Swapping residues in an antibody against a DUF302 protein

The target is a DUF302 domain-containing protein from Sinorhizobium: MVPSDLENGIASHLSFEQTLARLLHGITRRHLKIFATIDFAADAGSVGMDLRPTAIIIFGNPTIGTHLLQDVQTSALDLPLKVLVYQDSRGEIWITHIDPVTIAERHGLGPEARQAAALMRQLLIELAAEAASR

The starting antibody Fv, with each chain numbered sequentially, is: VH: EVQLVESGGGLVQPGGSLRLSCAASGFTFSNYGMHWVRQAPGKGLEWVGAINPSSGSTNYADSVKGRFTISADTSKNTAYLQMNSLRAEDTAVYYCARSQGGDYLWYFDYWGQGTLVTVSS VL: DIQMTQSPSSLSASVGDRVTITCRASQVIDDWLAWYQQKPGKAPKLLIYAADKLESGVPSRFSGSGSGTDFTLTISSLQPEDFATYYCQQYLYRPVTFGQGTKVEIK

Predicted complex (target, then binder):
Amino acid sequence: MVPSDLENGIASHLSFEQTLARLLHGITRRHLKIFATIDFAADAGSVGMDLRPTAIIIFGNPTIGTHLLQDVQTSALDLPLKVLVYQDSRGEIWITHIDPVTIAERHGLGPEARQAAALMRQLLIELAAEAASR
Amino acid sequence: EVQLVESGGGLVQPGGSLRLSCAASGFTFSNYGMHWVRQAPGKGLEWVGAINPSSGSTNYADSVKGRFTISADTSKNTAYLQMNSLRAEDTAVYYCARSQGGDYLWYFDYWGQGTLVTVSS
Amino acid sequence: DIQMTQSPSSLSASVGDRVTITCRASQVIDDWLAWYQQKPGKAPKLLIYAADKLESGVPSRFSGSGSGTDFTLTISSLQPEDFATYYCQQYLYRPVTFGQGTKVEIK
Repeated sequence: MVPSDLENGIASHLSFEQTLARLLHGITRRHLKIFATIDFAADAGSVGMDLRPTAIIIFGNPTIGTHLLQDVQTSALDLPLKVLVYQDSRGEIWITHIDPVTIAERHGLGPEARQAAALMRQLLIELAAEAASR
Repeated sequence: EVQLVESGGGLVQPGGSLRLSCAASGFTFSNYGMHWVRQAPGKGLEWVGAINPSSGSTNYADSVKGRFTISADTSKNTAYLQMNSLRAEDTAVYYCARSQGGDYLWYFDYWGQGTLVTVSS
Repeated sequence: DIQMTQSPSSLSASVGDRVTITCRASQVIDDWLAWYQQKPGKAPKLLIYAADKLESGVPSRFSGSGSGTDFTLTISSLQPEDFATYYCQQYLYRPVTFGQGTKVEIK
């Protein structure tokens, strides 16, 4: 069972679009690859349904993920790294993610892969903090 | 191999219209913003406008707003710039360029070679 | 709109020289700055993004620095292929805006 990542989410003081742009900036300036940005609200609109702003950024590089995959290949189900930005029912903007250390626990990863997961956690914390305010 | 190829430039009289095309290949078109940037002869670069091909959202510089329209056809991986009510000051090489970060980071890693638009009597 | 002012407008230099170009933003833009190289008759080419991050395939003699309002592009040892016009561009605020350019010419 994956623990709720909403306990690790932070509120953004910026608009949905500004928060998303600042996350993407933080990723690119670290030389990380953006694999995809999925706009769930736009997808909902394409079928005539309403969804408050909701987007996920999928990012990383082979070095970040390979430490986990070399240990247990089923880790790929939880990779690459993902960051969620969404607007809640009160209009507040949130940044959240699955804790990479929890991913390491779920797949039973060894010490080297767990250290990689800890570095991924720190990266996600830094990216979220940079994106949440000026 | 990422490629952007503009076409449709030429000579047009003031008040006339012209449509530019930007054919894209080598990347997932809907994942990037498509932009038009122009350069008057001997001058610097000026951003003209943008489209998000996924949402259809557009943005324009004040200097062209109301006269220029940007569109995209995702089935053809092509963006278009419709220029109406052209003026002499619109004379420039028009580049298409691709933005980063799923159309959120507006710096441009790939550019077309440009197409010349001349607005003259 | 954010004005970007480059200095100098032009400079003459010899192969092997260290060249420094500056760019100033009219408002704080943090590190949301890119540098481009443009040769006559060609499209601009991205050199630097995020003020100091080198684009893939760009020679290491190019470097960027700065944050806030003042930025610098440095070419540590000018090569024959580096004679071009260089532009800075901010991308924090919309519309995105470019500096007026700095032409680097052979002395």

All structures and binding effects here come from computation, not measurement.

Step 1 swaps heavy-chain Tyr104 to Phe and light-chain Tyr91 to Arg. Predicted affinity is far lower, so the starting design remains the parent sequence, the best so far. Originally, Tyr104 rests against target Leu20, Ala21 and Leu24, and Tyr91 against target His25. The variant cannot be placed reliably, leaving it unclear whether the lost hydroxyl or the new arginine is responsible.

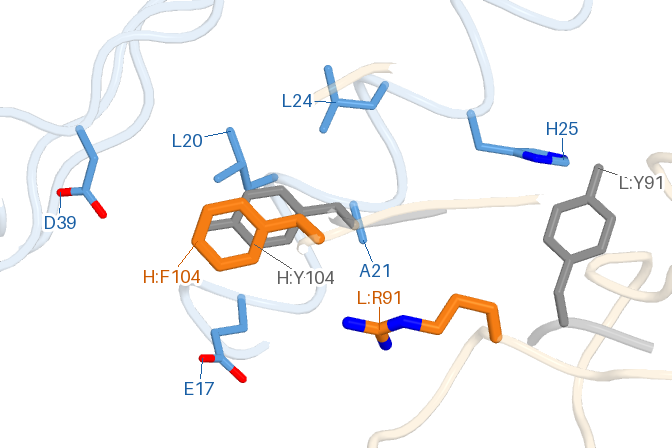
Heavy-chain Tyr104 to Phe and light-chain Tyr91 to Arg, with old side chains gray, new ones orange, and target residues, including Leu20, Ala21, Leu24 and His25, blue. These views use one predicted model apiece and draw its polar contacts as dashes; a bond that most other predictions lack is treated as absent in the text.

Step 2 swaps light-chain Asp30 to Glu, which makes the antibody stickier in the model. Asp30 forms a salt bridge with target Arg134, whereas Glu30 pairs with target Arg22. The extra methylene may let the same negative charge meet an arginine more comfortably. Glu30 joins the parent sequence.

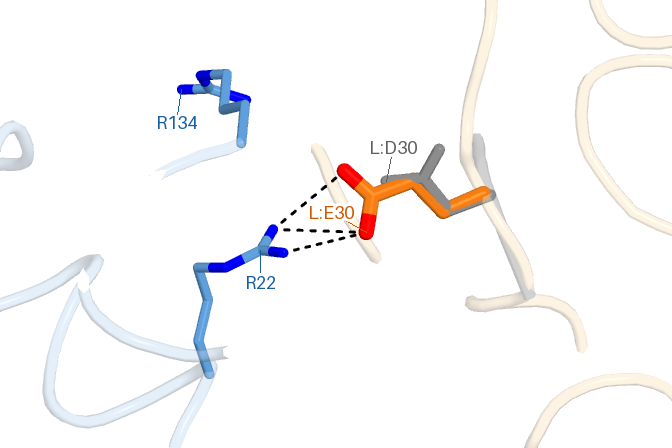
Light-chain Asp30 to Glu, with target Arg22 and Arg134.

Step 3 swaps light-chain Leu92 to Gln and Tyr93 to Asp. In a word, the prediction is neutral. Gln92 gains a glancing contact with target Arg134 while position 93 loses one, so little changes at the interface. Neither swap is kept.

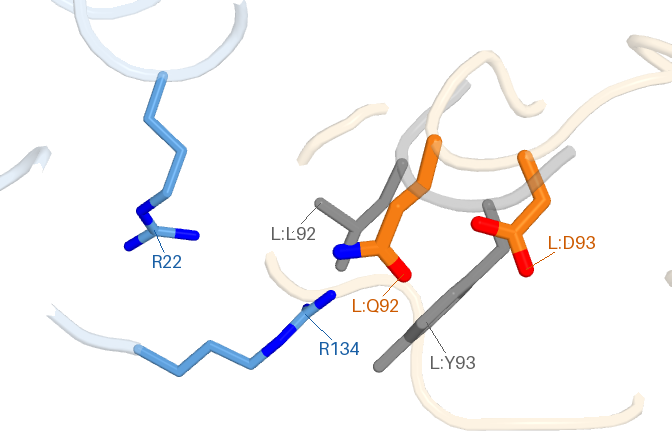
Light-chain Leu92 to Gln and Tyr93 to Asp, with target Arg22 and Arg134.

Step 4 swaps light-chain Trp32 to Val. Computed binding is far worse than that of the parent sequence. The broad indole covers Ala21, Arg22 and His25 on a target helix, but valine reaches only His25 and is probably too small for this surface. Trp32 stays.

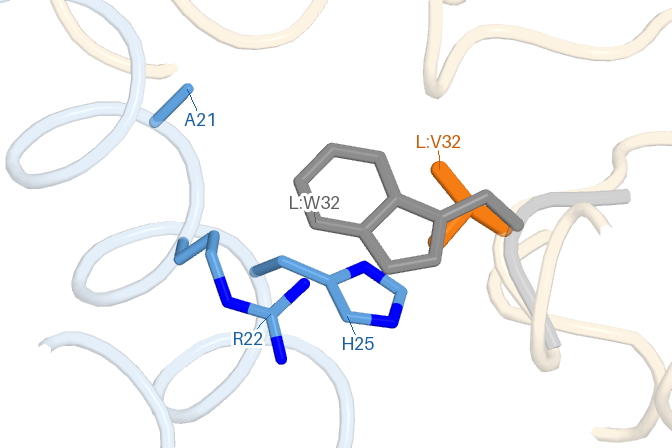
Light-chain Trp32 to Val, with target Ala21, Arg22 and His25.

Step 5 swaps light-chain Ala50 to Gly and Leu92 to Met. The predicted effect is detrimental, and both are dropped. Met92 settles against target Arg134, but position 50 stops brushing target Arg29, and light-chain Lys53 leaves target His31. The losses may outweigh the gain, though neither swap is tested alone.

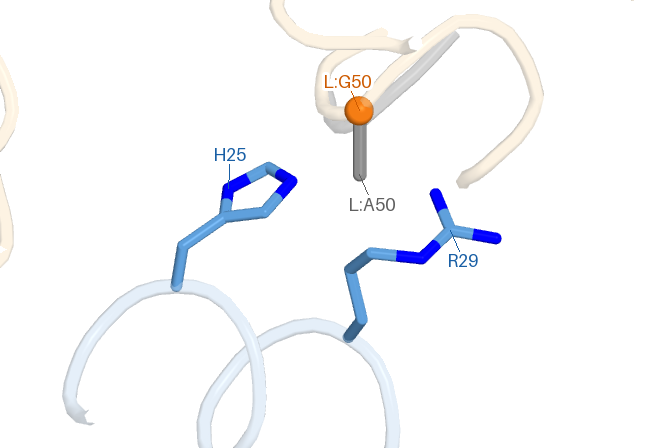
Light-chain Ala50 to Gly, with target His25 and Arg29.

Step 6 swaps light-chain Lys53 to Gln. Against the parent sequence, modelled binding is judged about equivalent. Glutamine still lies against target Arg29 and His31, adds a hydrogen bond to His31, and removes a positive charge near Arg29, which now pairs with light-chain Asp52. This attractive chemistry brings no clear benefit, for reasons the contacts do not reveal. Lys53 stays.

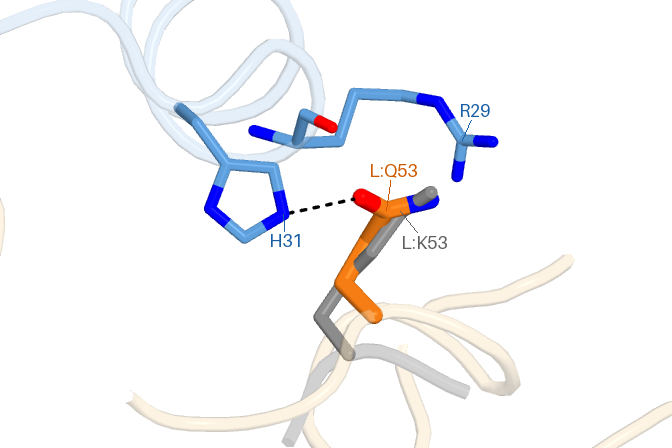
Light-chain Lys53 to Gln, with target Arg29 and His31.

Step 7 swaps heavy-chain Gln100 to Asp and light-chain Trp32 to Phe. Predicted affinity is far lower, and the parent sequence stands. Beforehand, Gln100 has no stable contact, while Trp32 spans target Ala21, Arg22 and His25. Shrinking that ring could be costly, but the variant gives no dependable structure in which to check.

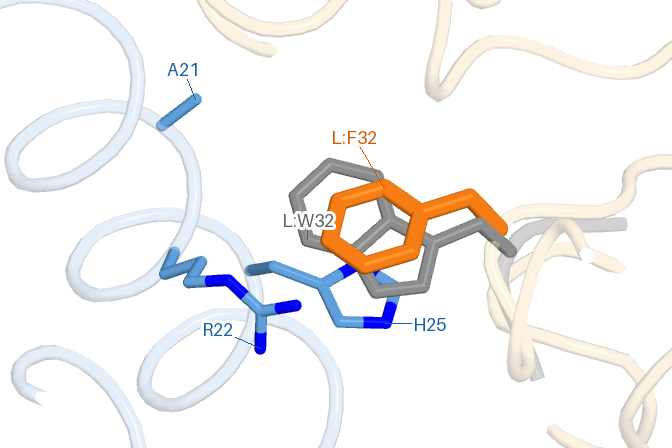
Light-chain Trp32 to Phe, with target Ala21, Arg22 and His25.

Step 8 swaps light-chain Tyr93 to Asp alone, leaving the modelled antibody about as sticky as before. Tyrosine only grazes target Arg134, and aspartate makes no lasting contact. An acid near an arginine does not guarantee a salt bridge. Tyr93 is retained.

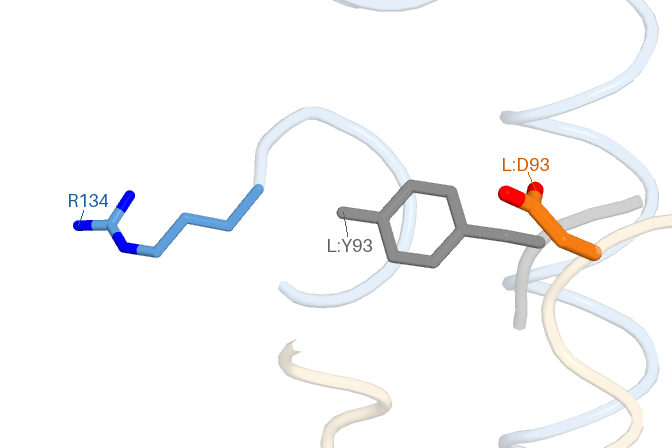
Light-chain Tyr93 to Asp, with target Arg134.

Step 9 swaps heavy-chain Trp106 to Gln and light-chain Leu92 to Gln. The computed verdict is better, and both enter the parent sequence. Position 106 has no stable target contact before or after, Gln92 newly skims target Arg22 and Arg134, and heavy-chain Tyr104 loses its contact with target Leu24. None of this explains the gain. Gln92 belongs to a neutral pair in step 3, which hints at an indirect effect of Gln106, although no variant isolates it.

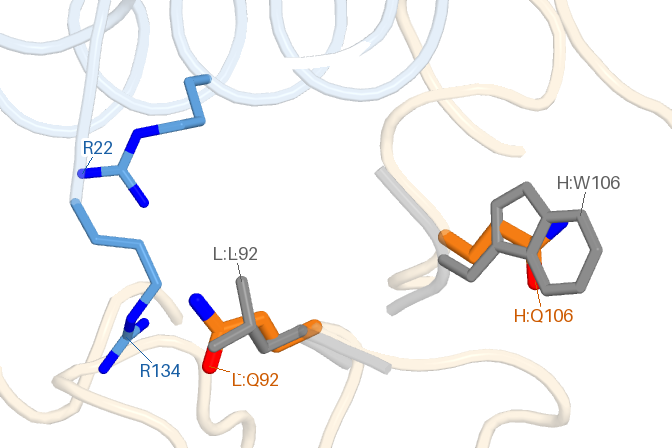
Light-chain Leu92 to Gln and heavy-chain Trp106 to Gln, with target Arg22 and Arg134.

Step 10 swaps heavy-chain Ser54 to His and Leu105 to Met. Expected binding is on par with that of the parent sequence. Ser54 just reaches target Ala42, whereas His54 leans on target Asp39 and hydrogen-bonds to Asp43. Methionine, hydrophobic like leucine, covers the same target Leu24, His25 and Thr28. The added contacts bring no evident advantage, and neither swap is kept.

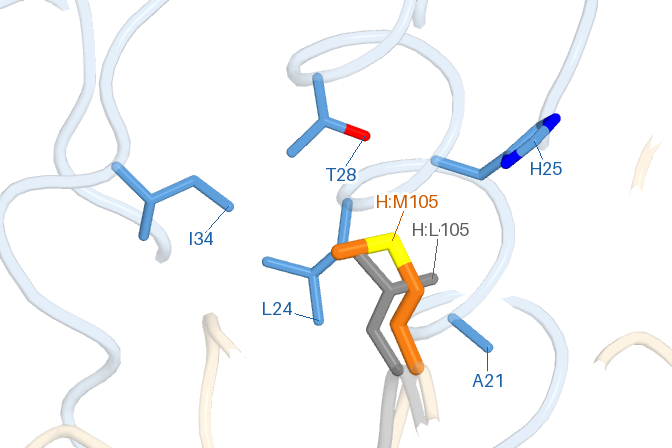
Heavy-chain Leu105 to Met, with target residues including Leu24, His25 and Thr28.

Step 11 swaps light-chain Asp31 to Thr and Tyr49 to Ala. The effect on predicted binding is unfavorable. Thr31 hydrogen-bonds to target His25 and Arg29 but, being uncharged, loses the salt bridge to Arg29. Tyr49, a framework residue, lies against target Thr28 and hydrogen-bonds to its backbone, while alanine does neither. Either loss could matter, and both swaps are discarded.

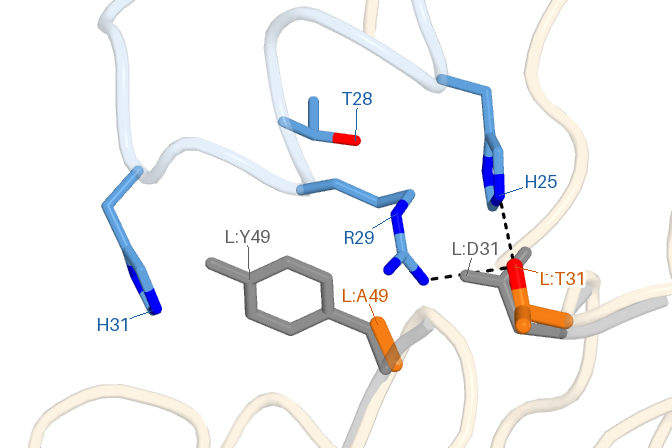
Light-chain Asp31 to Thr and Tyr49 to Ala, with target His25, Thr28, Arg29 and His31.

Step 12 swaps heavy-chain Ser55 to Phe and Leu105 to Phe. Computed binding is judged worse, so the parent sequence stands. Where serine only grazes the target, Phe55 spreads over its Ile38, Asp39, Ala42 and Asp43, and Phe105 keeps leucine's partners. New polar contacts appear elsewhere, yet heavy-chain Tyr104 loses its packing against target Ala21, as does light-chain Tyr49 against target Thr28. The added bulk may disturb how the antibody sits on the helix.

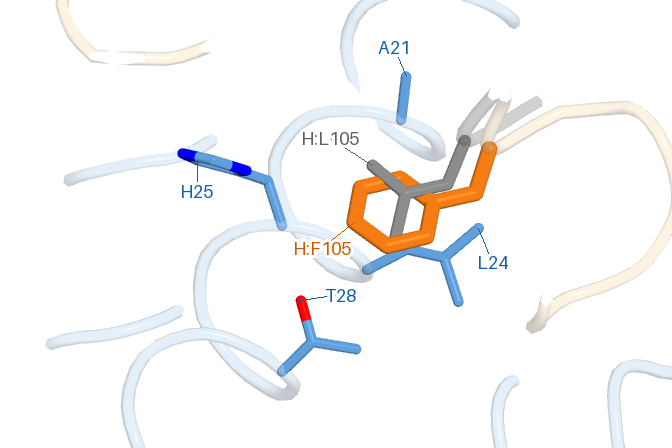
Heavy-chain Leu105 to Phe, with target Ala21, Leu24, His25 and Thr28.

Step 13 swaps light-chain Glu30 to Asp and Trp32 to Phe. Modelled affinity is lower, and neither is adopted. Asp30 preserves the salt bridge to target Arg22, and Phe32 still meets target Arg22 and His25. However, both position 32 and heavy-chain Tyr104 lose their hold on target Ala21, which may account for the decline.

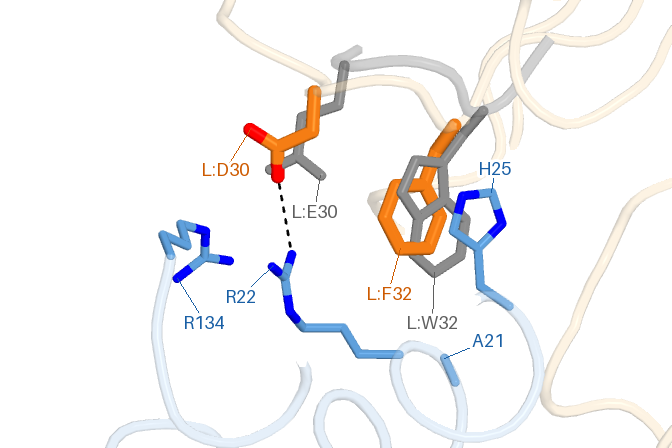
Light-chain Trp32 to Phe and Glu30 to Asp, with target Ala21, Arg22, His25 and Arg134.

Step 14 swaps light-chain Glu30 to Ala and Trp32 to Phe, making the antibody less sticky in the prediction. The same contacts with target Ala21 disappear, and alanine also gives up the salt bridge to target Arg22. New contacts from light-chain Asp31 and Tyr91 to target His25 apparently do not compensate. The parent sequence is unchanged.

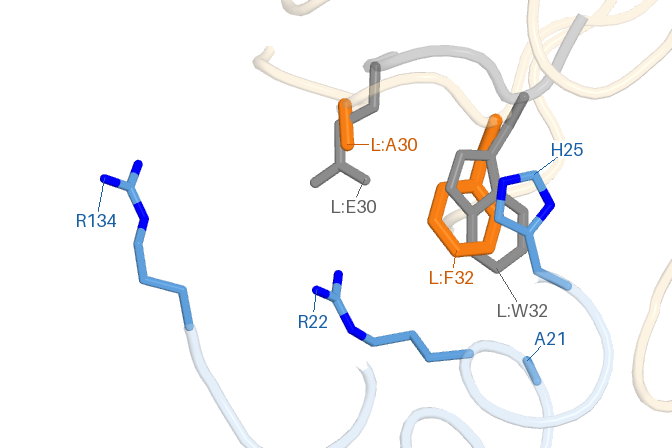
Light-chain Trp32 to Phe and Glu30 to Ala, with target Ala21, Arg22, His25 and Arg134.

Step 15 swaps heavy-chain Gly101 to Asn and light-chain Ala50 to Leu. In short, the prediction is far worse, and both are rejected. Gly101 lightly touches target Leu24 and Thr37, as Ala50 does target His25 and Arg29. Larger side chains may not fit in these spots, though the variant's placement is too uncertain to show a clash.

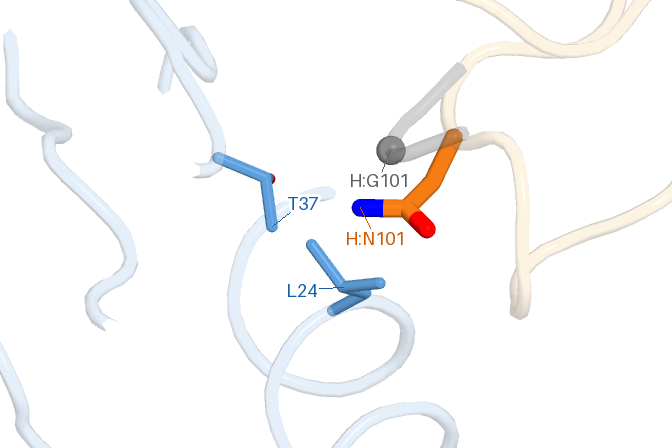
Heavy-chain Gly101 to Asn, overlaid on the earlier design's pose, with target Leu24 and Thr37.

Step 16 swaps heavy-chain Gln100 to Asp and light-chain Trp32 to Phe. Predicted binding is better than that of the parent sequence, and both are kept. Gln100 only brushes target Thr28 and Ile34, whereas Asp100 sits against Ile34. Phe32 holds target Arg22 and His25 but not Ala21. Heavy-chain Tyr104 regains target Leu24, while heavy-chain Leu105 loses target Thr28. This same pair fares far worse in step 7, so its value appears to depend on the two glutamines acquired in step 9.

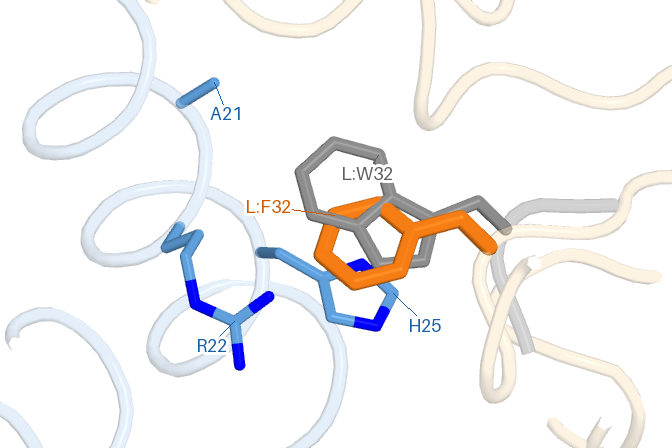
Light-chain Trp32 to Phe, with target Ala21, Arg22 and His25.

Step 17 swaps heavy-chain Ser54 to Asp and light-chain Tyr49 to Glu. The computed effect is strongly detrimental, and neither is kept. Ser54 has no stable contact here, but Tyr49 rests on target Thr28 and hydrogen-bonds to its backbone and to target His31. No trustworthy complex emerges for the variant. Losing the tyrosine is a plausible cause, consistent with step 11, though it is never changed alone.

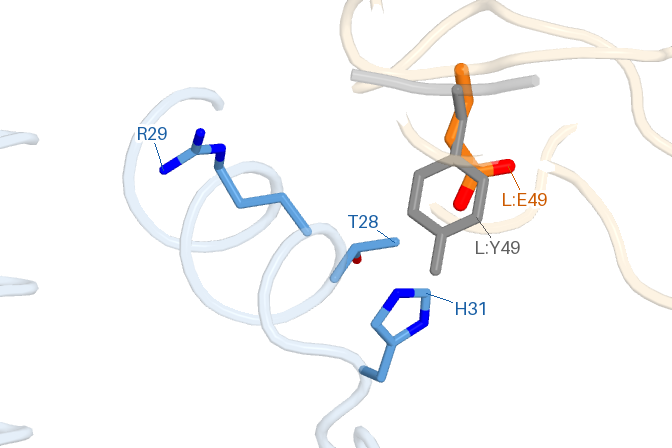
Light-chain Tyr49 to Glu, with target Thr28, Arg29 and His31.

The best design comes from step 16 and is predicted to bind far better than the start. It carries heavy-chain Gln100 to Asp and Trp106 to Gln, with light-chain Asp30 to Glu, Trp32 to Phe and Leu92 to Gln.

Its sequence is: VH: EVQLVESGGGLVQPGGSLRLSCAASGFTFSNYGMHWVRQAPGKGLEWVGAINPSSGSTNYADSVKGRFTISADTSKNTAYLQMNSLRAEDTAVYYCARSDGGDYLQYFDYWGQGTLVTVSS VL: DIQMTQSPSSLSASVGDRVTITCRASQVIEDFLAWYQQKPGKAPKLLIYAADKLESGVPSRFSGSGSGTDFTLTISSLQPEDFATYYCQQYQYRPVTFGQGTKVEIK

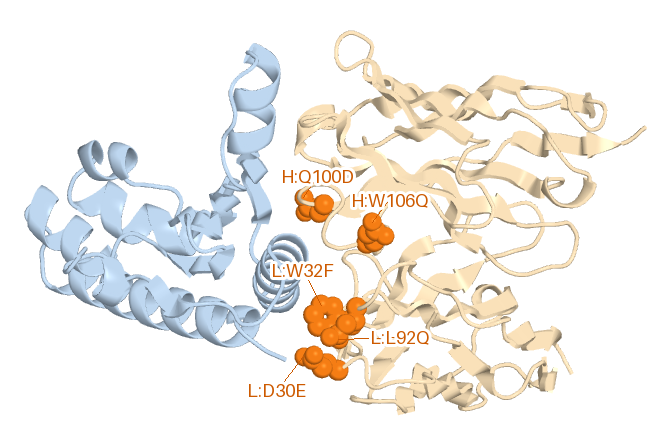
The whole final complex, with the target pale blue, the antibody pale orange, and side chains that differ from the start as orange spheres.

The predictions favor a binder that covers the target's helical face from Glu17 to Arg29 with aromatic and hydrophobic side chains and meets its arginines with acids. Heavy-chain Tyr104 and Leu105, light-chain Tyr91 and a ring at light-chain position 32 supply the cover, and light-chain Tyr49 adds packing and hydrogen bonds around target Thr28 and His31. Light-chain Glu30 and Asp31 pair with target Arg22 and Arg29, respectively. Light-chain Phe32 is favored only in the company of heavy-chain Asp100 and Gln106 and light-chain Gln92, so a rejected swap can deserve another try in a new parent sequence.

The predictions argue against shrinking light-chain position 32 to valine. Less directly, because the evidence comes from paired swaps, they discourage replacing light-chain Tyr49, removing the acids at light-chain positions 30 and 31, putting arginine at light-chain position 91, or enlarging heavy-chain Gly101 and light-chain Ala50. Extra contacts from heavy-chain positions 54 and 55 bring no predicted gain in the combinations tried.